# A minibinder for a NUDIX hydrolase

The target is a NUDIX hydrolase from the Patescibacteria group.

Target sequence: MKKLSRSAPAHLRFAVVASDAVIFMVKGGTLYVRVIPVHRPPHYKNAKAFPGGVLRPEETAEKATHRLIADKGLIDNSHIYLEQLYTFSEVNRDPRGRVVAVAYCAFVPWNALSNKERMDTKEVWWEPAHTLKNLAYDHDEMLRMAIARLRSRVHYTTLISKLMPKEFTLTELEQIYESILEANLDKRNFRKKILKLGILKELPKKKSSGRSRPAKLYSFASPAVSDIEVL

Starting binder sequence: DDEEAKKYYKLAKEMQEILDELMEMKYKKNDDDDDDDEKEDLLKRARKILKKLKKFQEEYDIEDDMIEAFKYAIKQLAE

Folding the sequences together gives this model.
Amino acid sequence: MKKLSRSAPAHLRFAVVASDAVIFMVKGGTLYVRVIPVHRPPHYKNAKAFPGGVLRPEETAEKATHRLIADKGLIDNSHIYLEQLYTFSEVNRDPRGRVVAVAYCAFVPWNALSNKERMDTKEVWWEPAHTLKNLAYDHDEMLRMAIARLRSRVHYTTLISKLMPKEFTLTELEQIYESILEANLDKRNFRKKILKLGILKELPKKKSSGRSRPAKLYSFASPAVSDIEVL
Amino acid sequence: DDEEAKKYYKLAKEMQEILDELMEMKYKKNDDDDDDDEKEDLLKRARKILKKLKKFQEEYDIEDDMIEAFKYAIKQLAE
């Protein structure tokens, strides 16, 4: 019987696994994502991408994502919350070779960031998420999918707590929802529903805004993300 | 610098092709003496390409973690 030849590599292929992080933050009524520059001509000249890179041999995808958020995203912060988004596996997505990317959404409150992490630099900066386009690789699709996932998650879970300071007013909570959804809430209906759900606790102090009546402060009753239809 | 970048990607594509072939050889049920010679030739070529990629990285101050992934793959496929 004749031995099989090495004719077609179509059955087996070496693949590198990478992870990418879509890092969300809300500031001043705008949803932001963390981006880095990519200079890889002729494919990507003066382009932008999400922080990411190759998994090390001994890393899980989650561990690699935390490392890459720190090393590439320059956010070394215990308040990062991760959720896996999707696996991006189109055959030609990376011009360097066969690369499969495990993408994550990462969430961090603005007030948890250090001054250094808030500042834009040549190495890394914050971009408004809803208008960002022309990213390297398949990161435009990754962004579209990440925003869609975030919108769904804030409707059906308490995930928004991972974008909030620990203490907040209902107005602040409303504004974060509106930033994510790009839509105005019916404030009265929203407040009525959110208070009835039992997911917030009222704190014994109020927030002064200077000239108006102090606003009640709240926190989420649980640190865990809960499955509950909020909107 | 566009032309130099094209050289880099051409090397990376050659590496991918070599690694694909080494993967195929490793997991095929084929014990041919010609396969052993071809495996050694492919490994020699892969190591030469890796050296060129590392030199390119140093000369142009490029950060590319794919190079470490290729290095690890060559090591694993040689065993």
């Amino acid at each position: 019987m004749k031995k099989l030849s090495r004719s077609a590599p179509a059955h087996l292929r070496f693949a590198v696994v990478a992870s990418d992080a879509v890092i969300f933050m809300v500031k001043g009524g705008t949803l932001y994502v963390r981006v880095i520059p990519v200079h890889r001509p002729p494919h990507y000249k003066n382009a932008k991408a999400f922080p990411g890179g190759v998994l090390r041999p001994e890393e899980t995808a989650e561990k690699a994502t935390h490392r890459l958020i720190a090393d590439k995203g320059l956010i070394d912060n215990s308040h990062i919350y991760l959720e896996q988004l999707y696996t991006f596996s189109e055959v030609n997505r990376d011009p360097r070779g066969r690369v499969v990317a495990v993408a994550y959404c990462a969430f961090v409150p603005w007030n948890a960031l250090s001054n250094k992490e808030r500042m834009d630099t040549k190495e890394v900066w914050w971009e408004p998420a809803h208008t960002l386009k022309n990213l390297a690789y398949d990161h435009d699709e990754m962004l579209r999918m990440a925003i869609a996932r975030l919108r769904s998650r804030v409707h059906y879970t308490t995930l928004i707590s991972k974008l909030m300071p620990k203490e907040f007013t209902l107005t602040e909570l409303e504004q974060i929802y509106e930033s994510i959804l790009e839509a105005n809430l019916d404030k009265r209906n929203f407040r009525k529903k959110i208070l009835k759900l039992g997911i917030l606790k009222e704190l014994p102090k109020k927030k002064s805004s200077g000239r108006s009546r102090p606003a009640k402060l709240y926190s989420f009753a649980s640190p865990a993300v809960s499955d509950i239809e909020v909107l | 610098d566009d032309e130099e970048a094209k050289k880099y990607y051409k090397l990376a594509k050659e590496m991918q092709e070599i690694l694909d072939e080494l993967m195929e050889m490793k997991y095929k049920k084929n014990d041919d003496d010609d396969d052993d010679d071809e495996k050694e030739d492919l490994l020699k070529r892969a190591r030469k390409i890796l050296k060129k990629l590392k030199k390119f990285q140093e000369e142009y101050d490029i950060e590319d973690d794919m190079i470490e992934a290729f290095k690890y793959a060559i090591k694993q496929l040689a065993e």

Every structure described here, and every gain, loss or lack of change in binding, is estimated by computation rather than measured.

## Helix 3 and the target's prolines

Design 1 introduces M23L and M66E into the starting binder, the first baseline, and is predicted to bind far more weakly. In the baseline, M23 on helix 1 rests against target R13 and F14, while M66 on helix 3 sits among target V16, V54, R96 and V99. The mutant cannot be placed reliably on the target. A charged glutamate among valines is a likely cause, although the two mutations are not tested separately. Neither is kept.

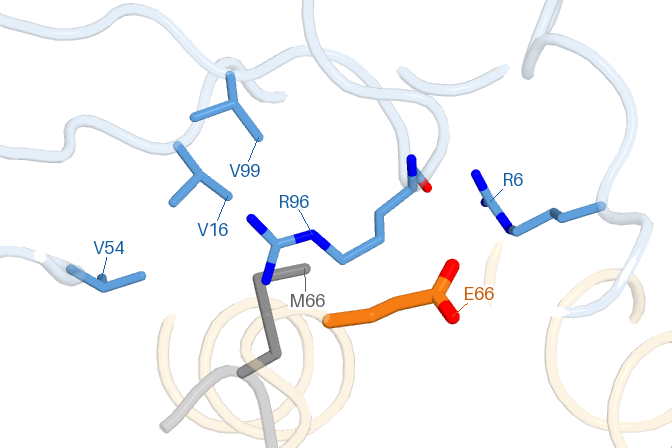
M66E is shown with the old side chain in gray, the new one in orange, and target R6, V16, V54, R96 and V99 in blue. Each close-up shows one of several predicted models, with close polar atoms joined by dashes; a bond that most other predictions lack is treated as absent in the text.

Design 2 combines E59K on helix 2 with E68D on helix 3, and its predicted affinity is higher. Neither position touches the target consistently, before or after. Elsewhere, binder E24 picks up a contact with target H11, but the contacts offer no clear explanation for the gain. Both mutations enter the baseline.

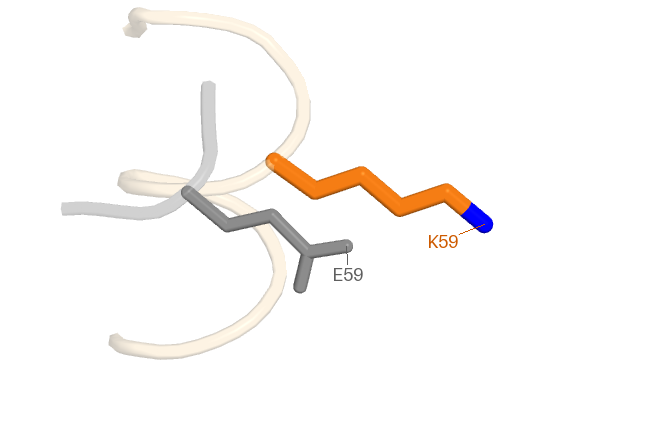
E59K is shown with no target residue close enough to draw.

Design 3, with A5L, E63K and Y72L, underperforms badly in silico. Position 5 on helix 1 still meets target P41, loop position 63 keeps its backbone hydrogen bond to target R40, and position 72 on helix 3 still lies against target P57. These unchanged pairings do not account for the loss, and the baseline stands.

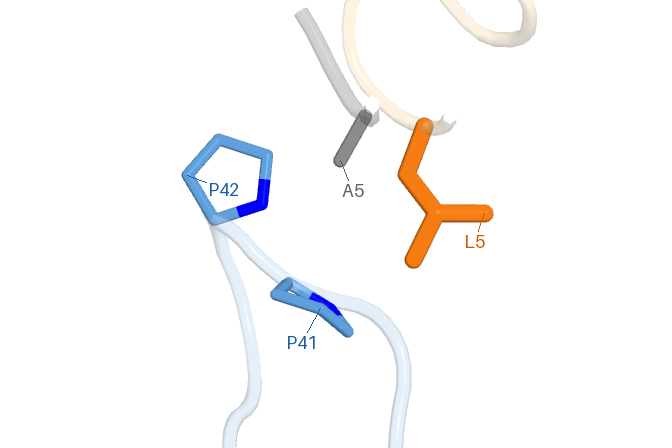
A5L is shown beside target P41 and P42.

Design 4 pairs A5L with E63I, which is predicted to weaken binding greatly. L5 again meets target P41, while I63 loses the backbone hydrogen bond and only grazes target R40. Leucine may be too bulky for a site that suits alanine. However, designs 3 and 4 both also remove a negative charge near R40, so either explanation remains possible. The pair is discarded.

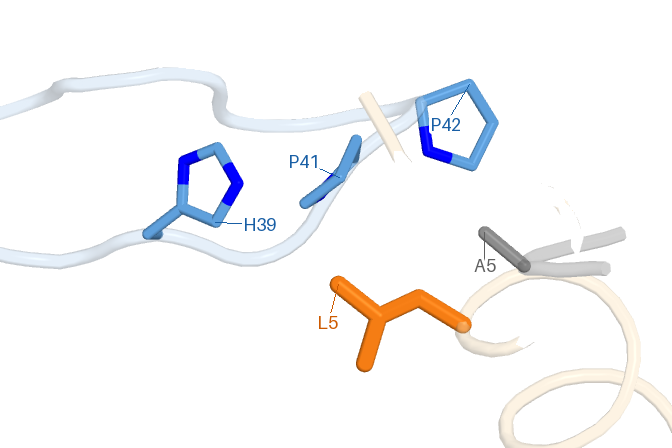
A5L is shown with target H39, P41 and P42.

## The target loop from L12 to F14

Design 5 makes the single mutation L77F, which is predicted to strengthen binding. L77, near the end of helix 3, has no lasting contact with the target, whereas F77 reaches target F14. Binder F70 gives up its own contact with F14, and binder E24 gains one with target L12. The larger, flat ring probably offers F14 an aromatic partner where leucine falls short. L77F joins the baseline.

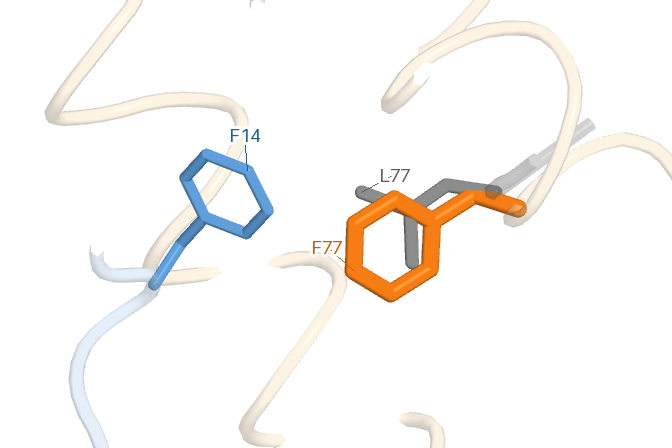
L77F is shown next to target F14.

Design 6 carries M23W and F77W, and predicted affinity is much lower. Position 23 moves from target L12 and F14 to L12 and R13, and position 77 no longer engages the target steadily. Binder E63 also loses its backbone hydrogen bond to target R40. Both mutated positions thus let go of F14, which suggests that the space around it cannot accommodate the two tryptophans together. The baseline keeps M23 and F77.

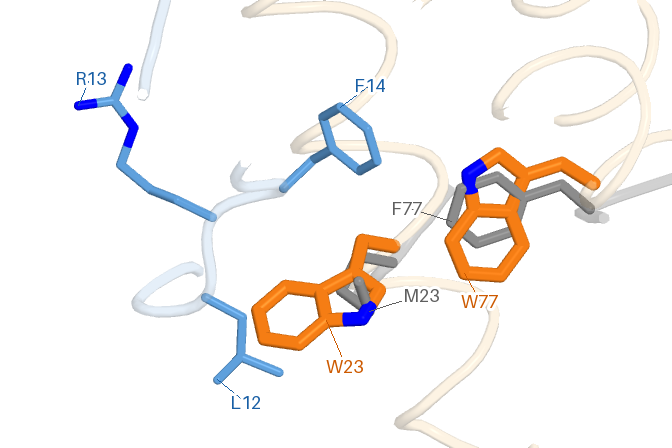
M23W and F77W are shown with target L12, R13 and F14.

Design 7 tests D20N on helix 1, a mutation predicted to diminish binding sharply. D20 lies against target R13, forms a salt bridge with it, and hydrogen bonds to the backbone of target F14. Asparagine has nearly the same shape and preserves the packing and hydrogen bond, but being neutral it cannot form the salt bridge. Elsewhere, binder E24 loses its packing against target L12, and binder D2 meets target P42. The missing charge is the most plausible cause, and D20 stays.

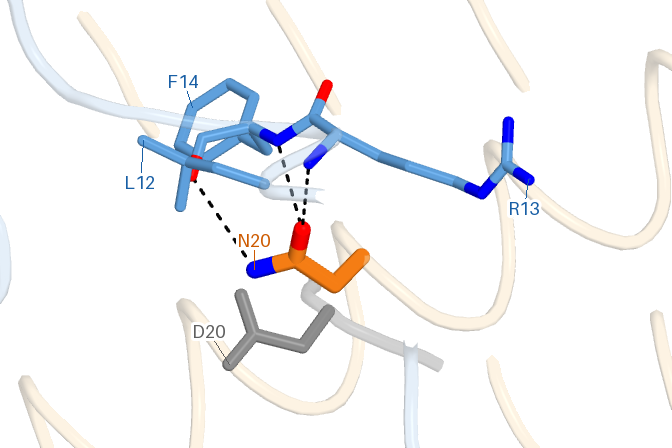
D20N is shown alongside target L12, R13 and F14.

Design 8, with M23Q and K28E, leaves predicted affinity about the same. Q23 touches target L12 and F14 as methionine does, and loop position 28 has no steady partner in either form. Glutamine is polar, but its similar length and flexibility may let it cover the same surface. Neither mutation is carried forward.

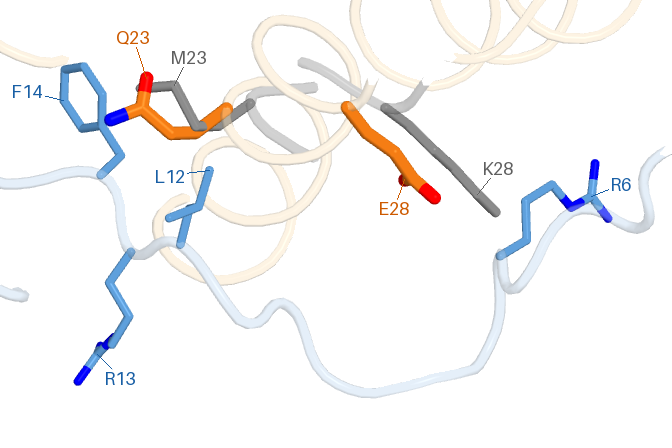
M23Q and K28E are shown with target R6, L12, R13 and F14.

## Helix 1 and its neighbors

Design 9 brings together E17K, I18V and E38R, with no appreciable effect on predicted binding. On helix 1, E17 loses its contact with target L4, and I18 its faint touch on the same residue. Position 38 on helix 2, salt-bridged to target R6 in the starting binder, has no stable contact in either the baseline or the mutant. The target's N-terminal stretch therefore seems to contribute little. The baseline is unchanged.

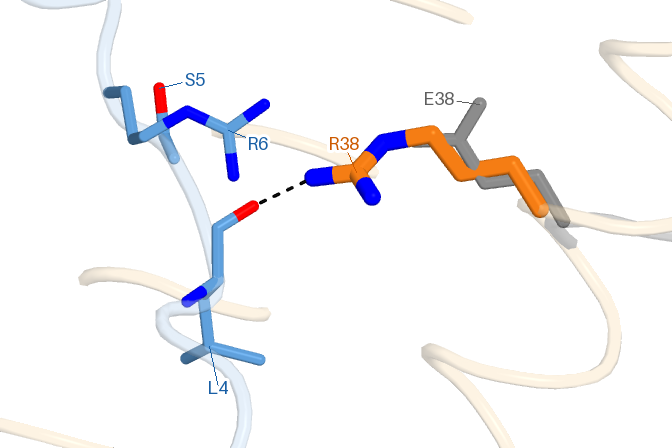
E38R is shown near target L4, S5 and R6.

Design 10 contains Q16R, R45Q and E63G and is predicted to bind much more weakly. In the baseline, Q16 hydrogen bonds to the backbone of target F14 and R98 and fits against G97 and R98. R45 on helix 2 only brushes target M1 and L4, while E63 makes its backbone hydrogen bond to target R40. The mutant has no dependable modelled position on the target. Arginine probably cannot reproduce the way the glutamine amide bridges two target loops, though glycine may also loosen the binder's loop. All three are dropped.

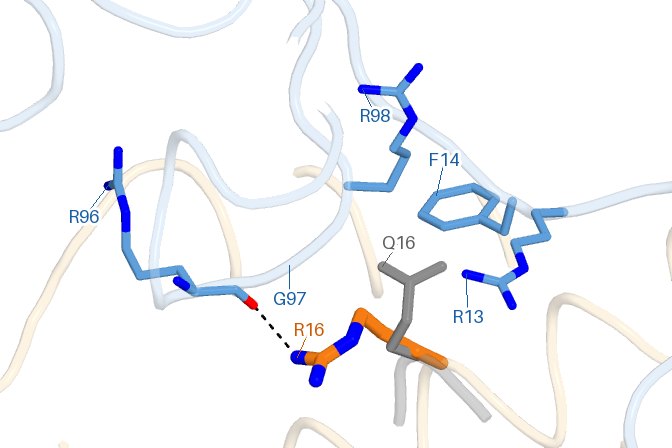
Q16R is shown among target R13, F14, R96, G97 and R98.

In design 11, Y9A, E21A and M23R together are predicted to weaken binding severely. Y9 spreads across target P42, H43, P95 and R96, whereas A9 scarcely reaches P42 and H43, and nearby binder A12 loses R96. A21 gives up only a marginal contact with target L4. R23 leaves target F14 but keeps L12 and engages R13, including a hydrogen bond to its backbone. Both the missing ring and the reduced cover on F14 could matter, and the baseline is retained.

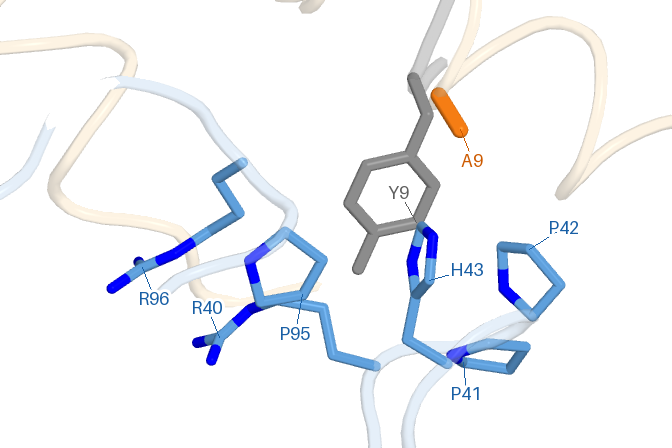
Y9A is shown with target R40 to H43, P95 and R96.

Design 12 introduces A12F, E24R and I67V, and it outperforms the baseline in silico. F12 contacts target R96 as alanine does, perhaps offering a broader face to the arginine's flat guanidinium group. R24 keeps the packing and backbone hydrogen bond at target L12 but loses the contacts of E24 with target A10 and H11. Position 67 on helix 3 has no steady target contact either way. No mutation can be credited individually, and all three pass into the baseline.

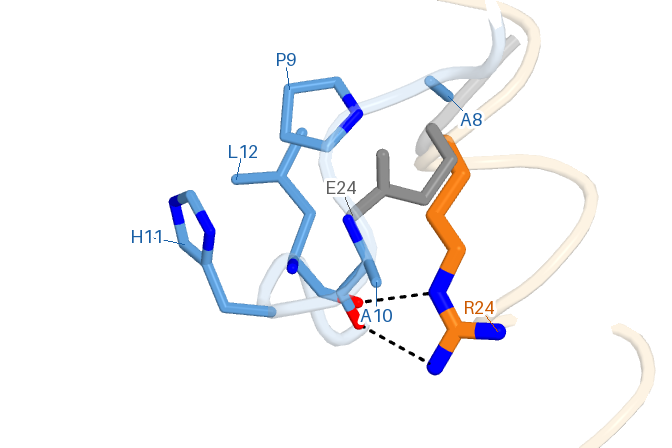
E24R is shown beside target A8, P9, A10, H11 and L12.

## The surfaces around target R96 and F14

Design 13 makes F70Y on helix 3, and predicted binding is essentially unchanged. F70 only skims target R96, while Y70 hydrogen bonds to its backbone and touches target F14. On helix 1, A5 gains target P42, Y8 gains target P41, and Y9 hydrogen bonds to the P41 backbone. However, Y9 loses target H43, and binder D2 loses a salt bridge to target K45. The gains and losses may cancel, and F70 stays.

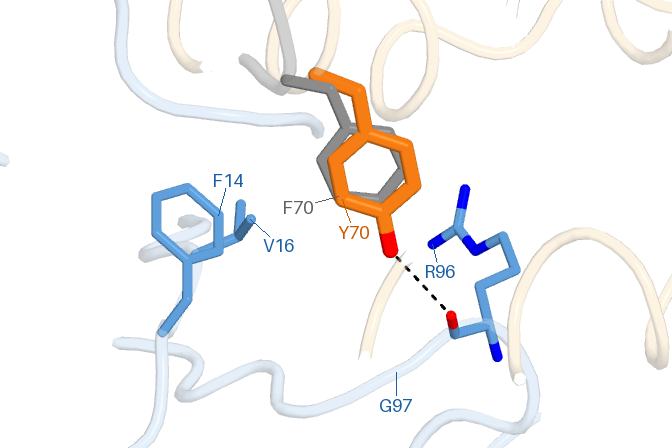
F70Y is shown with target F14, V16, R96 and G97.

Design 14, with Y9F alone, performs on a par with the baseline in silico. F9 holds on to target H43 and P95 but loses P42 and R96. The tyrosine hydroxyl thus appears dispensable as long as the ring remains. The mutation is not adopted.

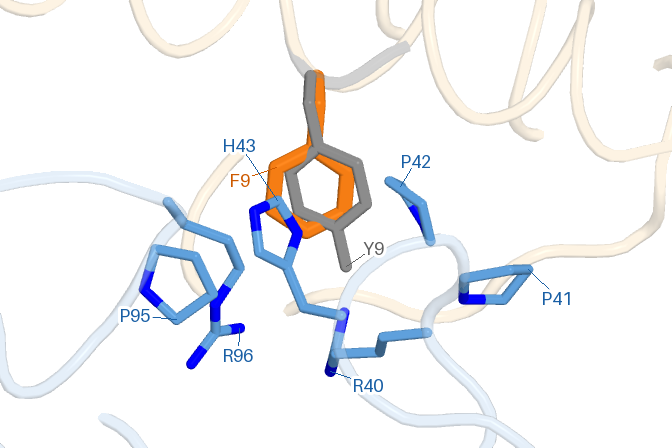
Y9F is shown with target R40 to H43, P95 and R96.

Design 15 combines Y9F with R24Q, and predicted affinity again holds level. F9 behaves as before, and Q24 reproduces the packing and backbone hydrogen bond of R24 at target L12. Glutamate, arginine and glutamine all make this bond, so it does not seem to need a particular charge. The baseline keeps Y9 and R24.

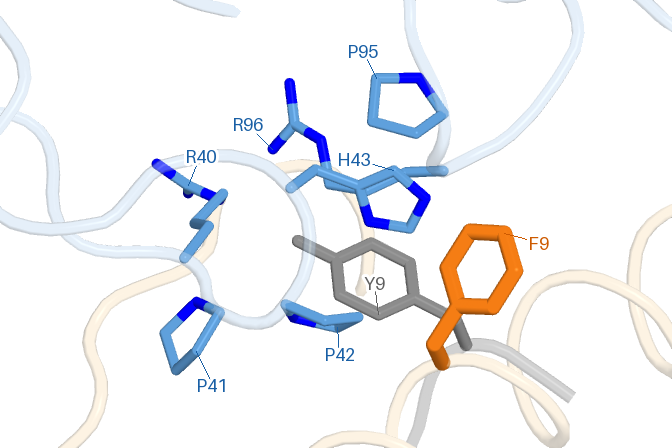
Y9F is shown near target P41, P42, H43, P95 and R96.

Design 16 carries Y9K, D64S and Y72L, a set predicted to diminish binding greatly. K9 retains only target H43. Loop residue D64 forms salt bridges with target R40 and R96, which serine replaces with a hydrogen bond to R96. L72 still meets target P57. The binder also shifts, breaking its contacts from D2 to target K45 and from A5 to target P41, while its R24 reaches target A10. Losing the ring at 9 and the charge at 64 are both plausible causes, but Y72L, also present in design 3, cannot be excluded. None is kept.

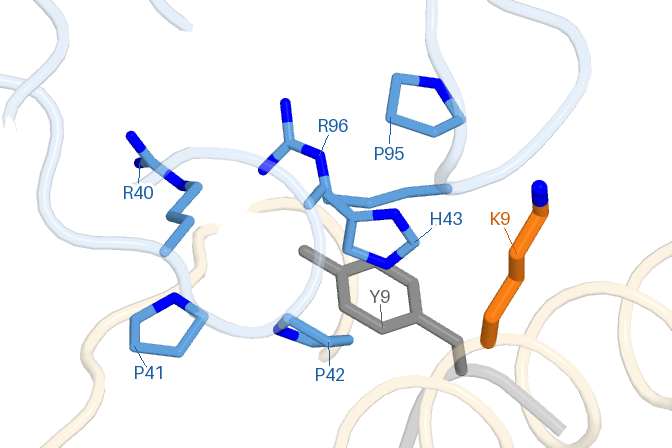
Y9K is shown with target R40 to H43, P95 and R96.

Design 17 pairs M23V with M25F and is predicted to bind about as tightly as the baseline. Here M23 touches only target F14, while V23 touches L12, R13 and F14. Position 25 on helix 1 makes no consistent contact before or after, and binder R24 gains target A10. A smaller side chain seems sufficient at 23 when it still reaches F14. The baseline stands.

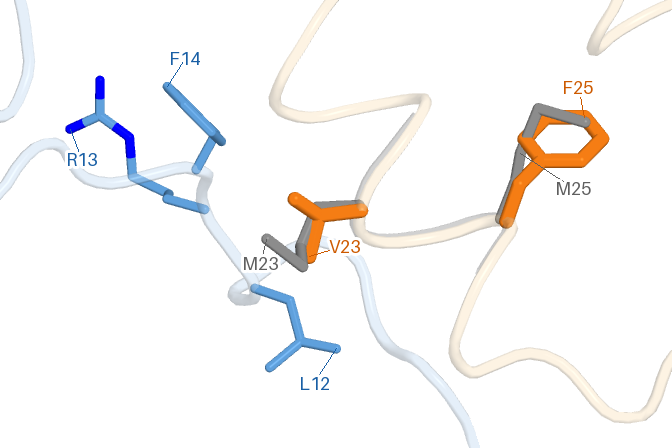
M23V and M25F are shown with target L12, R13 and F14.

## The whole interface

The best binder overall is design 12, which carries A12F, E24R, E59K, I67V, E68D and L77F. Its interface is modelled with confidence, and its predicted affinity is far higher than that of the starting binder.

Final sequence: DDEEAKKYYKLFKEMQEILDELMRMKYKKNDDDDDDDEKEDLLKRARKILKKLKKFQEKYDIEDDMVDAFKYAIKQFAE

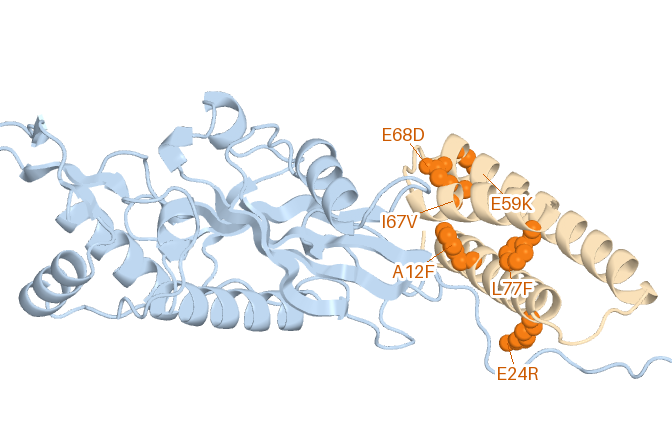
The final complex is shown with the target in pale blue, the binder in pale orange, and side chains that differ from the start as orange spheres.

The predictions favor a binder that surrounds target F14 with nonpolar side chains, here L19, M23, A73 and F77. Phenylalanine is preferred over leucine at 77. Glutamine and valine are tolerated at 23, whereas designs with tryptophan or arginine there lose that F14 contact and fare poorly, albeit alongside other mutations.

Among polar positions, the clearest preference is for a negative charge at binder 20, facing target R13. Combined mutations suggest also keeping Q16 against the target backbone, an acidic D64 between target R40 and R96, and a hydrophobic M66 beside target V16 and V99. An aromatic ring, tyrosine or phenylalanine, suits binder position 9, and the best design places another at 12 against target R96. Binder position 24 accepts several long polar side chains.

The predictions argue against neutralizing D20 and, less directly, against neutralizing D64, placing a charge at 16 or 66, removing the ring at 9, or crowding target F14 with tryptophans. Binder A5, E63 and Y72 are also safest left alone, since every design that changes them is predicted to bind much more weakly, although their separate roles remain unresolved.